Engineer: This site asks a binder to cover aromatic and aliphatic side chains while accommodating the arginines, lysines and glutamate around them. It belongs to bacterial ribosomal RNA large subunit methyltransferase H, and our starting point is a helical minibinder of 71 residues.

The target sequence is: MLRIHYIFVGKLKTPFWRSAADHYDNRIKRWYKCRETIIRDGAGKDPSEKIAREGRAILSKITPGDLVICLDEHGRTMTSTGLAHTLQTWFEHPAKAPCFVIGGAYGLDQQVLDRADILLSLGPMTLPHELARVTLLEQLYRAGTILKKIPYHHA

The starting binder is: DEDDEEVRDALFFARILLEAVESAGNDRELRDAAIFIAASLLERASDSNSDELRETARRYRRVLRRIRRSQ

This is the structural model for those sequences.
């Protein structure tokens, strides 16, 4: 079974984001074996210290088979069809699995961005981190429907 | 119906985004992102063959327009 790894900083705190995430996660699990790694929010008040600590924790959870895709506002944008074709390419190498990384409220430390194999943008604007997580799951579901030719993608 | 599933999923997320806008207060980053994504989802839902789903999409578009005017 095709595998996806998620590394997320913090748990979803807002009930409606949790509800939306659960909805898409349940649909995605029809096609993929998903592993979710939750990184604890960085302690302290200084954003730089928070994201540095979070960054070290993220790096420690990346495994050798991970193809690391970091969500970043300035990353590469894709259409839903583009993401679907890109996922197909990644899954054609079964020794590798995509690993999507989303930072906390202050984003990702540079050390994590430097490790990334791909920087991905989900849109032309800044997405708050909980919305970014839900949007990623919705886009992965939509991409999966395109690849499986399931009628979620309107014909 | 499988074609209707795509539209229902789009409308589900659009509804959640409209709730997020109502909860956003003065958080412009959240508001702008949620509005943009909701508008995209509603555009995808506009071609449904279901009268029920088209009416739901129309209702959500009216809410979105009201939210934009209150800016």
């Amino acid at each position: 079974m095709l595998r996806i790894h998620y590394i997320f900083v913090g748990k979803l705190k807002t009930p409606f984001w949790r509800s939306a995430a659960d909805h898409y996660d349940n649909r995605i699990k029809r096609w993929y074996k998903c592993r979710e790694t939750i990184i604890r929010d960085g302690a302290g008040k200084d954003p730089s210290e928070k994201i540095a600590r979070e960054g070290r924790a993220i790096l420690s959870k990346i495994t050798p088979g991970d193809l690391v895709i970091c969500l970043d506002e300035h990353g590469r944008t894709m259409t839903s069809t583009g993401l679907a074709h890109t996922l197909q390419t990644w899954f054609e190498h079964p020794a590798k699995a995509p690993c999507f990384v989303i930072g906390g409220a202050y984003g990702l430390d540079q050390q994590v961005l430097d490790r990334a194999d791909i920087l991905l943008s989900l849109g032309p604007m800044t997405l708050p981190h909980e919305l970014a997580r839900v949007t990623l799951l919705e886009q992965l579901y939509r991409a999966g429907t395109i690849l499986k030719k399931i009628p979620y993608h309107h014909a | 119906d499988e074609d209707d599933e795509e539209v229902r999923d789009a409308l589900f997320f659009a509804r959640i985004l409209l709730e997020a806008v109502e909860s956003a207060g003065n958080d412009r980053e959240l508001r702008d992102a949620a509005i943009f994504i909701a508008a995209s989802l509603l555009e995808r839902a506009s071609d449904s063959n279901s009268d029920e789903l088209r009416e739901t999409a129309r209702r959500y578009r009216r809410v979105l327009r009201r939210i934009r005017r209150s800016q």

Analyst: Every structure and binding outcome here is a computed prediction, and none comes from an assay. Each step makes substitutions in the incumbent, the best binder so far, and is judged against it.

Engineer: What comes of p.Glu2Lys and p.Glu5Leu in helix 1, with p.Glu29Ala and p.Ala33Ser in helix 2?

Analyst: They are expected to hurt. Leu5 gives up the salt bridge to target Arg30, and Ala29 only grazes target Pro128, where glutamate lies against both Thr126 and Pro128. Ser33 trades contact with target Met125 for a hydrogen bond to the Thr126 backbone, while position 2 stays unengaged. The losses may outweigh that bond, but no single substitution can be blamed.

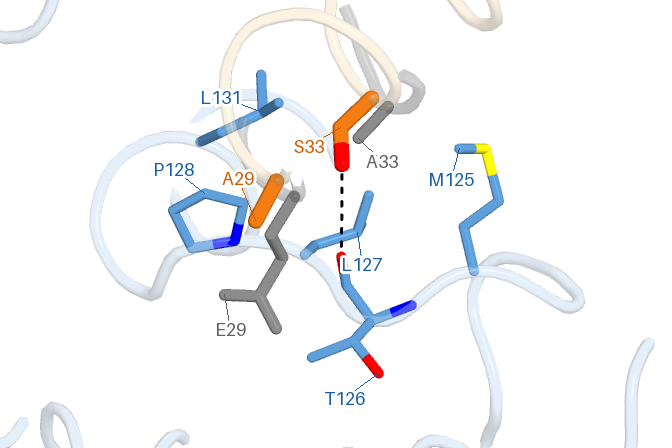
Binder p.Ala33Ser and p.Glu29Ala, old side chains gray and new ones orange, with target Met125, Thr126 and Pro128 in blue. Throughout, dashed lines are the polar contacts of just the one model drawn; the description keeps to bonds found in a majority of the models.

Engineer: And p.Glu2Leu, p.Glu5Asn, p.Ala20Glu and p.Leu30Ala?

Analyst: This set is expected to hurt badly, and it yields no reliable bound structure. In the incumbent, binder Ala20 meets target Phe16 and Trp17, Leu30 covers target Pro128, and Glu5 pairs with target Arg30. Putting a charge against aromatic rings while removing neighbouring packing could both be costly.

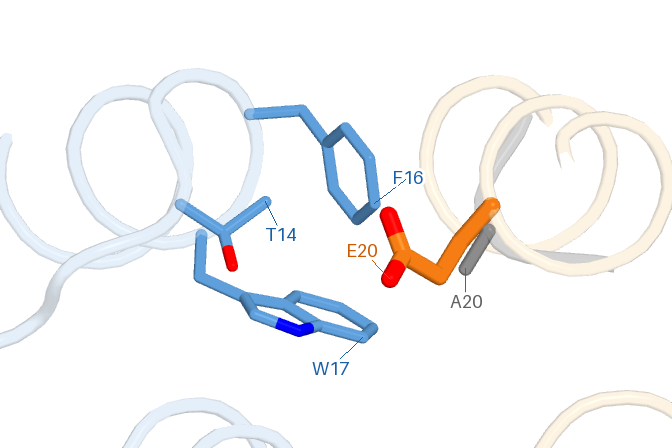
Binder p.Ala20Glu overlaid on the incumbent's pose, near target Phe16 and Trp17.

Engineer: What about p.Ala20Val alone, in helix 1?

Analyst: It is expected to hurt greatly. The binder cannot be placed with confidence, although valine is nonpolar like alanine. I infer that the space beside target Phe16 and Trp17 suits little more than a methyl group. Valine is also less comfortable in a helix.

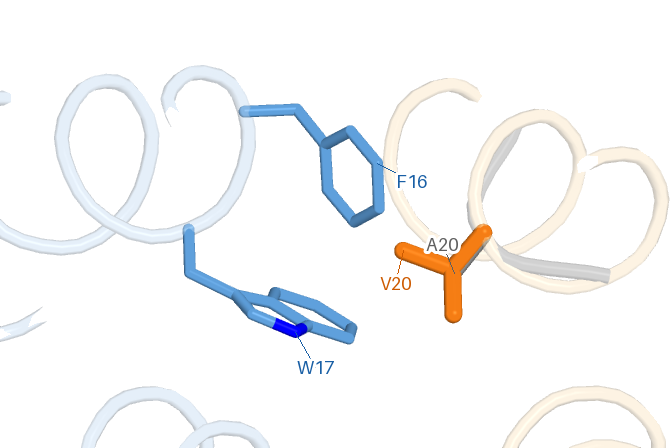
Binder p.Ala20Val on the incumbent's pose, beside target Phe16 and Trp17.

Engineer: How does p.Glu2Phe fare, at the start of helix 1?

Analyst: It is expected to hurt severely, leaving the binding mode uncertain. Glu2 has no lasting target partner in this incumbent, so the contacts do not explain the result. Losing negative charge near a basic surface is one possibility.

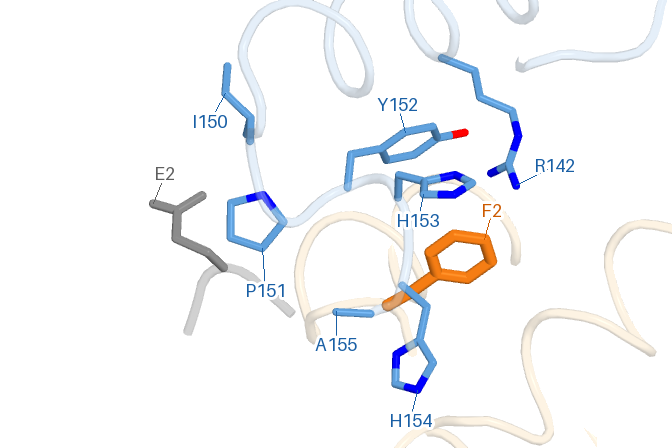
Binder p.Glu2Phe on the incumbent's pose, with target Arg142, Tyr152 and His154.

Engineer: And its neighbour, p.Asp3Arg?

Analyst: Little change is expected, so the incumbent stays. Neither side chain holds on to the target. Elsewhere, binder Glu6 gains contact with target Thr145 and binder Glu29 leaves target Pro128, with no evident net benefit.

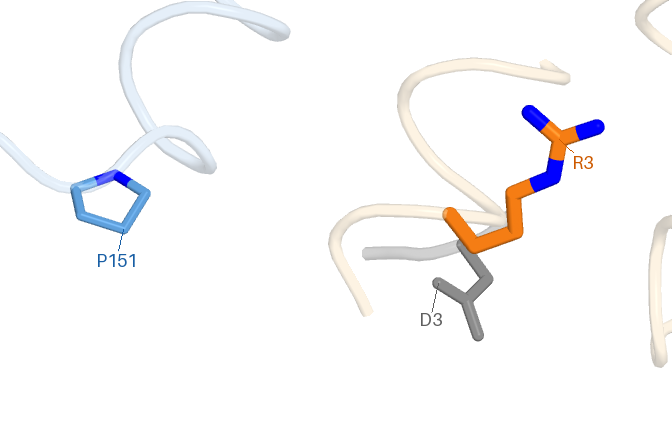
Binder p.Asp3Arg near target Pro151.

Engineer: Suppose helix 1 takes p.Asp3Gln, p.Glu5Asp, p.Phe12Tyr and p.Phe13Trp.

Analyst: That is expected to hurt a great deal, and no dependable complex emerges. Binder Phe12 normally rests on target Ala20, His23 and Tyr24, and Phe13 sits among target Tyr24, Val134, Thr135 and Glu138. Enlarging both aromatics may crowd these surfaces, and the shorter Asp5 may not reach target Arg30. The effects cannot be separated.

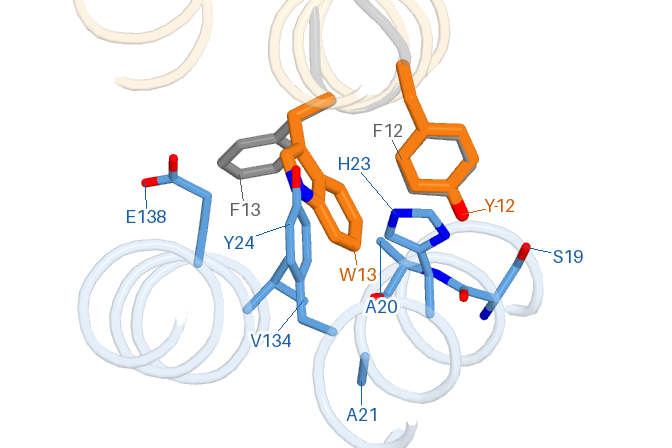
Binder p.Phe13Trp and p.Phe12Tyr on the incumbent's pose, with target His23, Tyr24, Val134 and Glu138.

Engineer: What does p.Phe13Leu do by itself?

Analyst: It is expected to hurt. Leucine only brushes target Tyr24, Val134 and Glu138 and loses Thr135, suggesting that it underfills the space the flat ring occupies. Binder Asp9 exchanges a hydrogen bond to target Tyr141 for one to Tyr152, and binder Leu17 reaches target Leu131, but the Glu5 bridge to target Arg30 goes.

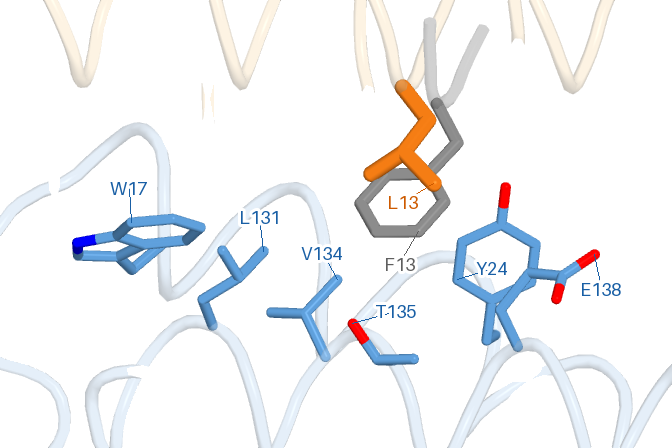
Binder p.Phe13Leu among target Tyr24, Val134, Thr135 and Glu138.

Engineer: And p.Leu30Ile, in helix 2?

Analyst: The swap is expected to hurt sharply. Leu30 lies against target Pro128, whereas the isoleucine variant has no trustworthy placement. The two residues are isomers, so shape is the likely issue: branching next to the backbone may fit poorly against this target loop or within the binder's own helix.

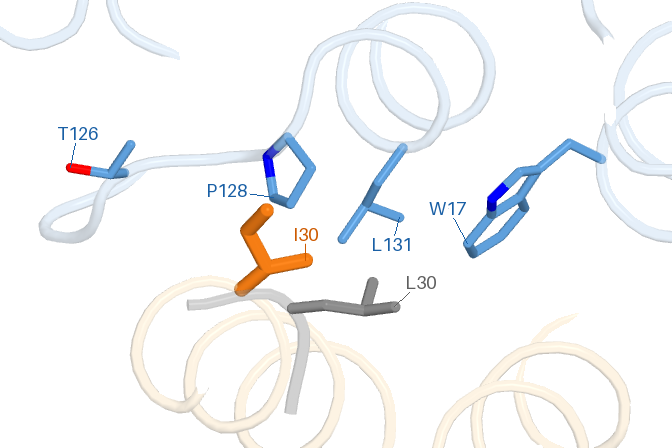
Binder p.Leu30Ile on the incumbent's pose, near target Trp17, Pro128 and Leu131.

Engineer: What follows from p.Glu19Gln, in helix 1?

Analyst: It is expected to help, and the variant becomes the incumbent. Glu19 just skims target Phe16, and Gln19 has no persistent contact. Removing a charge beside an aromatic patch may be favourable. Binder Glu6 also settles against target Thr145, but that happens without benefit in p.Asp3Arg, so it is a weak explanation.

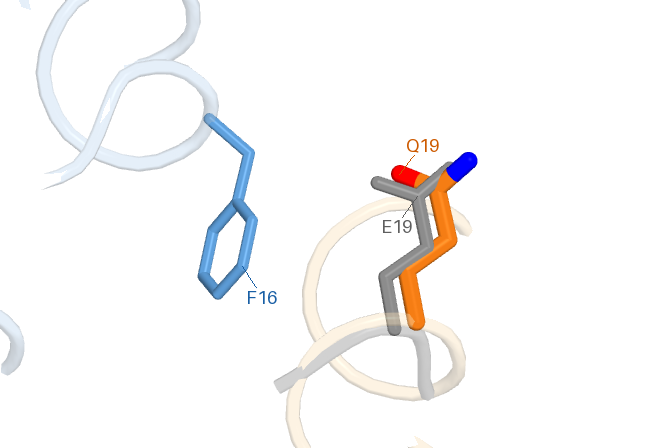
Binder p.Glu19Gln beside target Phe16.

Engineer: With Gln19 in place, how about p.Phe13Tyr?

Analyst: That is expected to hurt badly, with no convincing bound arrangement. The only addition is a hydroxyl on the ring that sits among target Tyr24, Val134, Thr135 and Glu138. It may lack room there, or shed its water without finding a suitable hydrogen bond partner.

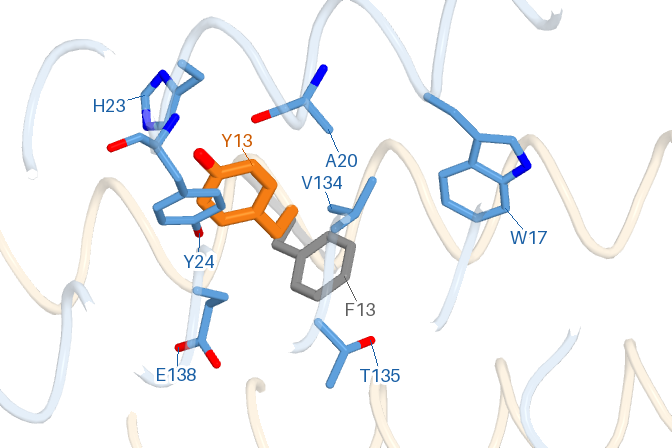
Binder p.Phe13Tyr on the incumbent's pose, among target Tyr24, Val134, Thr135 and Glu138.

Engineer: Take p.Glu5Gln, p.Phe13Leu, p.Glu29Lys and p.Phe36Tyr together.

Analyst: Together they are expected to hurt greatly. Leu13 again makes only glancing contacts, and position 5 leaves target Arg30 for Tyr152. Lys29 still meets target Thr126 and Pro128, while Tyr36 keeps target Met125 but loses Pro124. Binder Asp3 and Glu6 lose the incumbent's salt bridges to target Lys149, with Glu6 shifting to target Arg142, Tyr152 and His154. Leu13 probably contributes, though its earlier solo penalty is smaller.

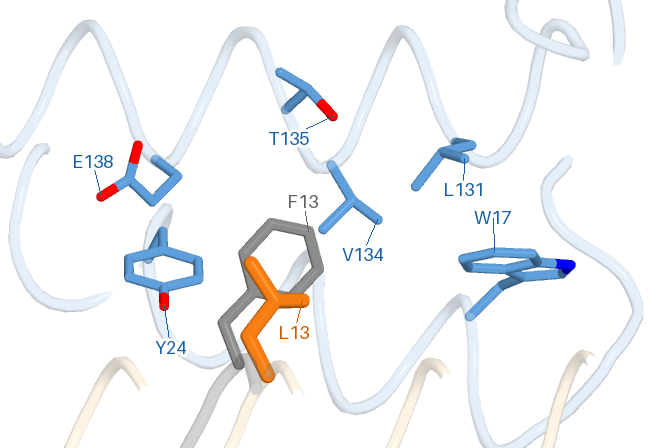
Binder p.Phe13Leu with target Tyr24, Val134 and Glu138.

Engineer: Now take p.Asp1Ser, p.Arg8Ala, p.Glu29Gln and p.Phe36Tyr.

Analyst: This step is expected to help, and all four substitutions join Gln19 in the incumbent. Positions 1 and 8 have no stable target contact before or after. Gln29 preserves the packing against target Thr126 and Pro128, as Tyr36 does against target Pro124 and Met125. These unchanged contacts leave the gain unexplained, and no substitution earns individual credit.

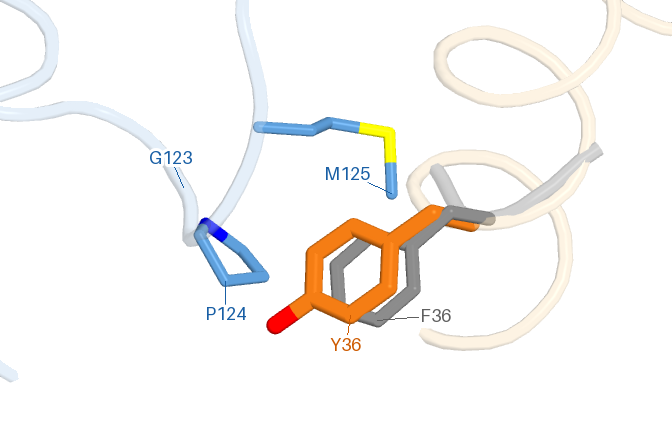
Binder p.Phe36Tyr beside target Gly123, Pro124 and Met125.

Engineer: What about p.Phe13Gly, p.Gln29Asn, p.Ala33Gly and p.Tyr36Asp?

Analyst: They are expected to hurt severely, and the binder's position becomes unclear. Gly13 removes the ring beside target Tyr24, Gly33 removes the methyl against target Met125 and Leu127, and Asp36 offers a charge to target Pro124 and Met125. Asn29 also has less reach. Lost packing and helices loosened by glycine are both plausible causes.

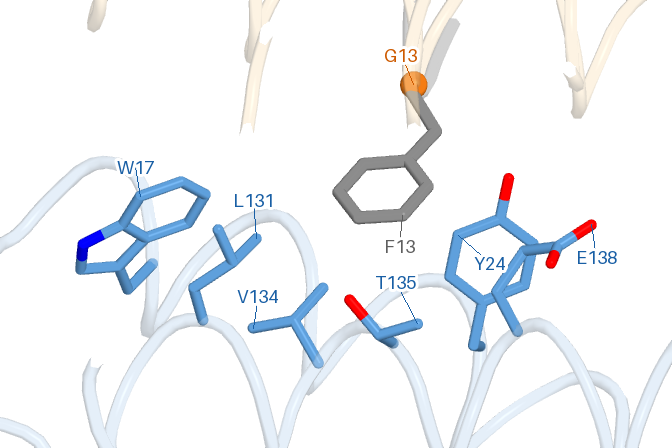
Binder p.Phe13Gly on the incumbent's pose, with target Tyr24, Val134 and Thr135.

Engineer: And p.Asp51Pro, in helix 3?

Analyst: It is expected to make no real difference and is not kept. Neither residue engages the target. Proline often disrupts helices, but this position appears to tolerate it.

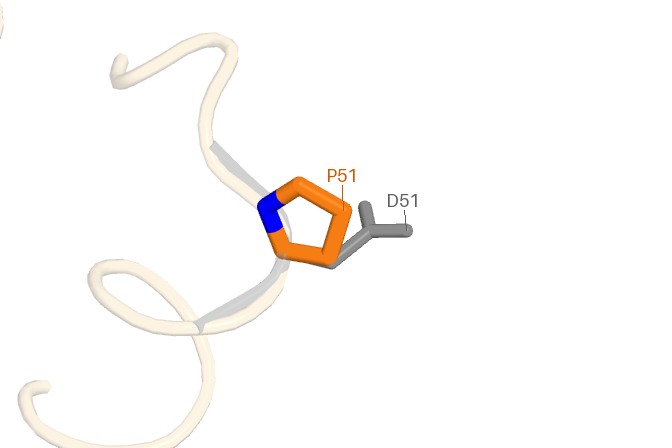
Binder p.Asp51Pro, with no target residue close enough to draw.

Engineer: How do p.Phe13Gln, p.Ile16Tyr, p.Leu17Tyr and p.Asp32Phe fare?

Analyst: The combination is expected to hurt a great deal, giving no credible docked structure. Binder Ile16 normally fits against target Phe16, Trp17 and Ala20, with binder Leu17 also on that tryptophan. Tyrosines may be too bulky there, while Gln13 replaces a packed ring with a polar amide. Asp32 hardly reaches target Met125, so its part is difficult to judge.

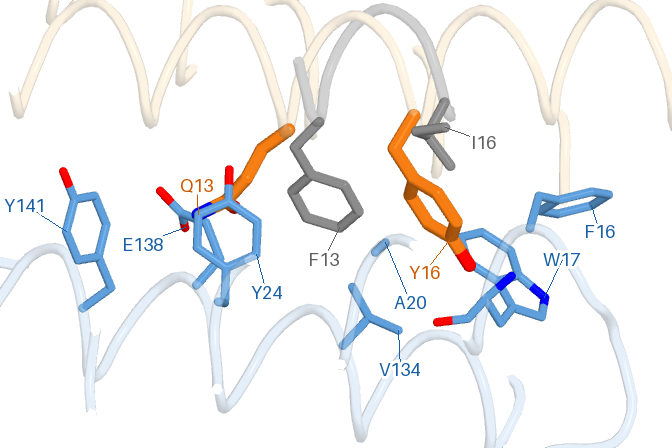
Binder p.Phe13Gln and p.Ile16Tyr on the incumbent's pose, with target Phe16, Trp17 and Tyr24.

Engineer: What does p.Asp9Glu do in helix 1?

Analyst: Binding is expected to stay about level, so Asp9 remains. Glutamate keeps the salt bridge to target Arg27, the hydrogen bond to His23 and the backbone hydrogen bond with Tyr24. It adds packing against target His23 and Arg27 but loses the hydrogen bond to Tyr141. Binder Glu6 gains a hydrogen bond to target Thr145 as Glu5 loses its bridge to target Arg27. The trades seem to cancel.

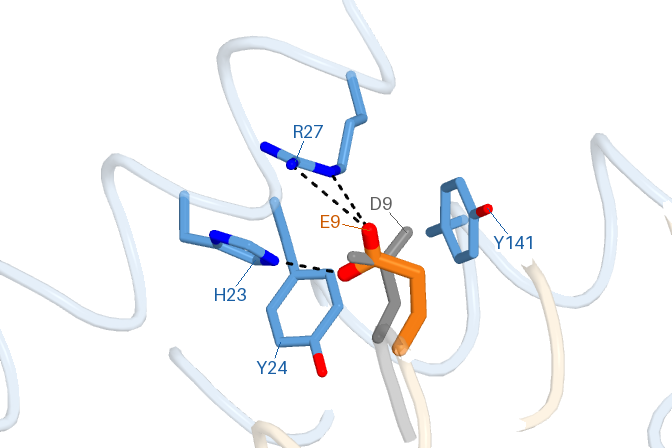
Binder p.Asp9Glu among target His23, Tyr24, Arg27 and Tyr141.

Engineer: And p.Glu5Gln alone?

Analyst: The expected effect is neutral, and the incumbent keeps Glu5. Its salt bridges to target Arg27 and Arg30 give way to faint contact with Arg27 and Tyr141. Those bridges apparently add little, perhaps because water competes well for the charges.

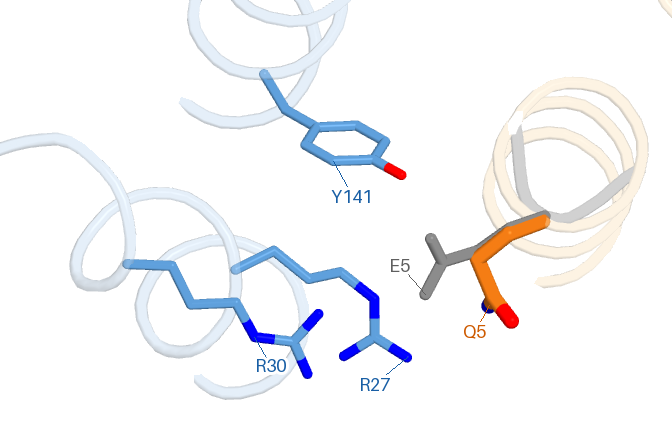
Binder p.Glu5Gln near target Arg27, Arg30 and Tyr141.

Engineer: Consider p.Asp3Glu, p.Glu5Phe, p.Phe13Asn and p.Gln19Ala.

Analyst: These are expected to hurt badly, and their contacts cannot be read reliably. In the incumbent, Asp3 pairs with target Lys149, Glu5 pairs with the target arginines, and Gln19 is free. A small, polar Asn13 is a reasonable suspect given the single substitutions there, but this step does not isolate it.

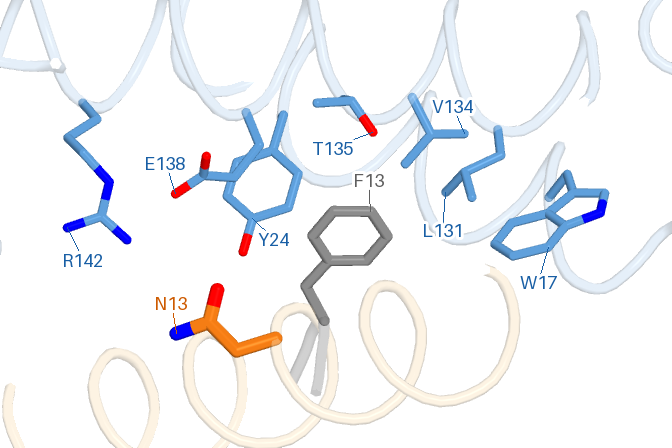
Binder p.Phe13Asn with target Tyr24, Val134, Thr135 and Glu138.

Engineer: What of p.Glu2Ile, p.Glu6Gln, p.Phe13Leu and p.Arg44Lys?

Analyst: That set is expected to hurt greatly, with no well-defined complex. It removes the charges that now link Glu2 to target Lys148 and Glu6 to target Arg142 and Lys149. Lys44 stays positive but may not reproduce arginine's bridge to target Glu138. Any of these could compound the looser fit of Leu13.

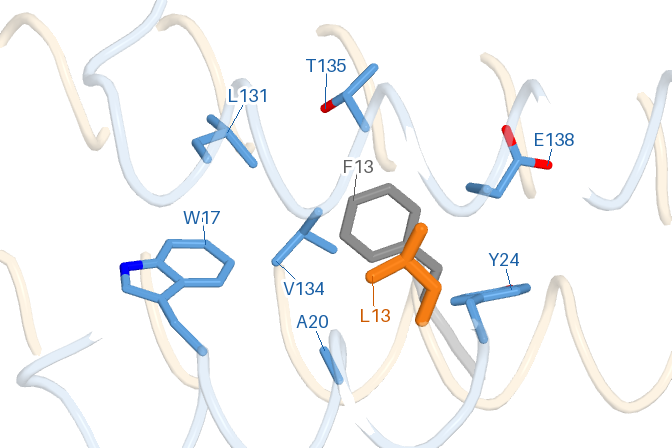
Binder p.Phe13Leu with target Trp17, Tyr24, Val134 and Glu138.

Engineer: Which design comes out best overall?

Analyst: The one carrying p.Asp1Ser, p.Arg8Ala, p.Glu19Gln, p.Glu29Gln and p.Phe36Tyr. It is predicted to bind far better than the start, with a confidently modelled interface.

Its sequence is: SEDDEEVADALFFARILLQAVESAGNDRQLRDAAIYIAASLLERASDSNSDELRETARRYRRVLRRIRRSQ

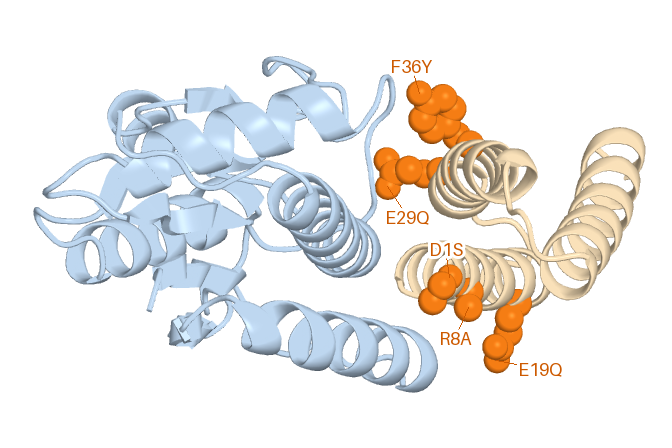
The whole final complex, target pale blue and binder pale orange, with side chains that differ from the start as orange spheres.

Engineer: So what does this target want from a binder?

Analyst: The predictions favour a closely fitted nonpolar face. On binder helix 1, that means phenylalanine at 13, against target Tyr24 and Val134, and a small alanine at 20, against target Phe16 and Trp17. Binder Phe12, Ile16 and Leu17 complete that face, though none is varied alone. On helix 2, they favour leucine at 30 over target Pro128, and the best design pairs a small Ala33 with an aromatic at 36 along the same target loop.

Around this core, binder acids at 2, 3, 6 and 9 face the target's basic residues, and binder Arg44 meets target Glu138. Either acid serves at 9, the charge at 5 appears dispensable, and neutral glutamine is preferred to glutamate at 19. The predictions disfavour phenylalanine at 2, resizing or adding polarity at 13, and branching next to the backbone at 20 or 30, however conservative some of those substitutions look.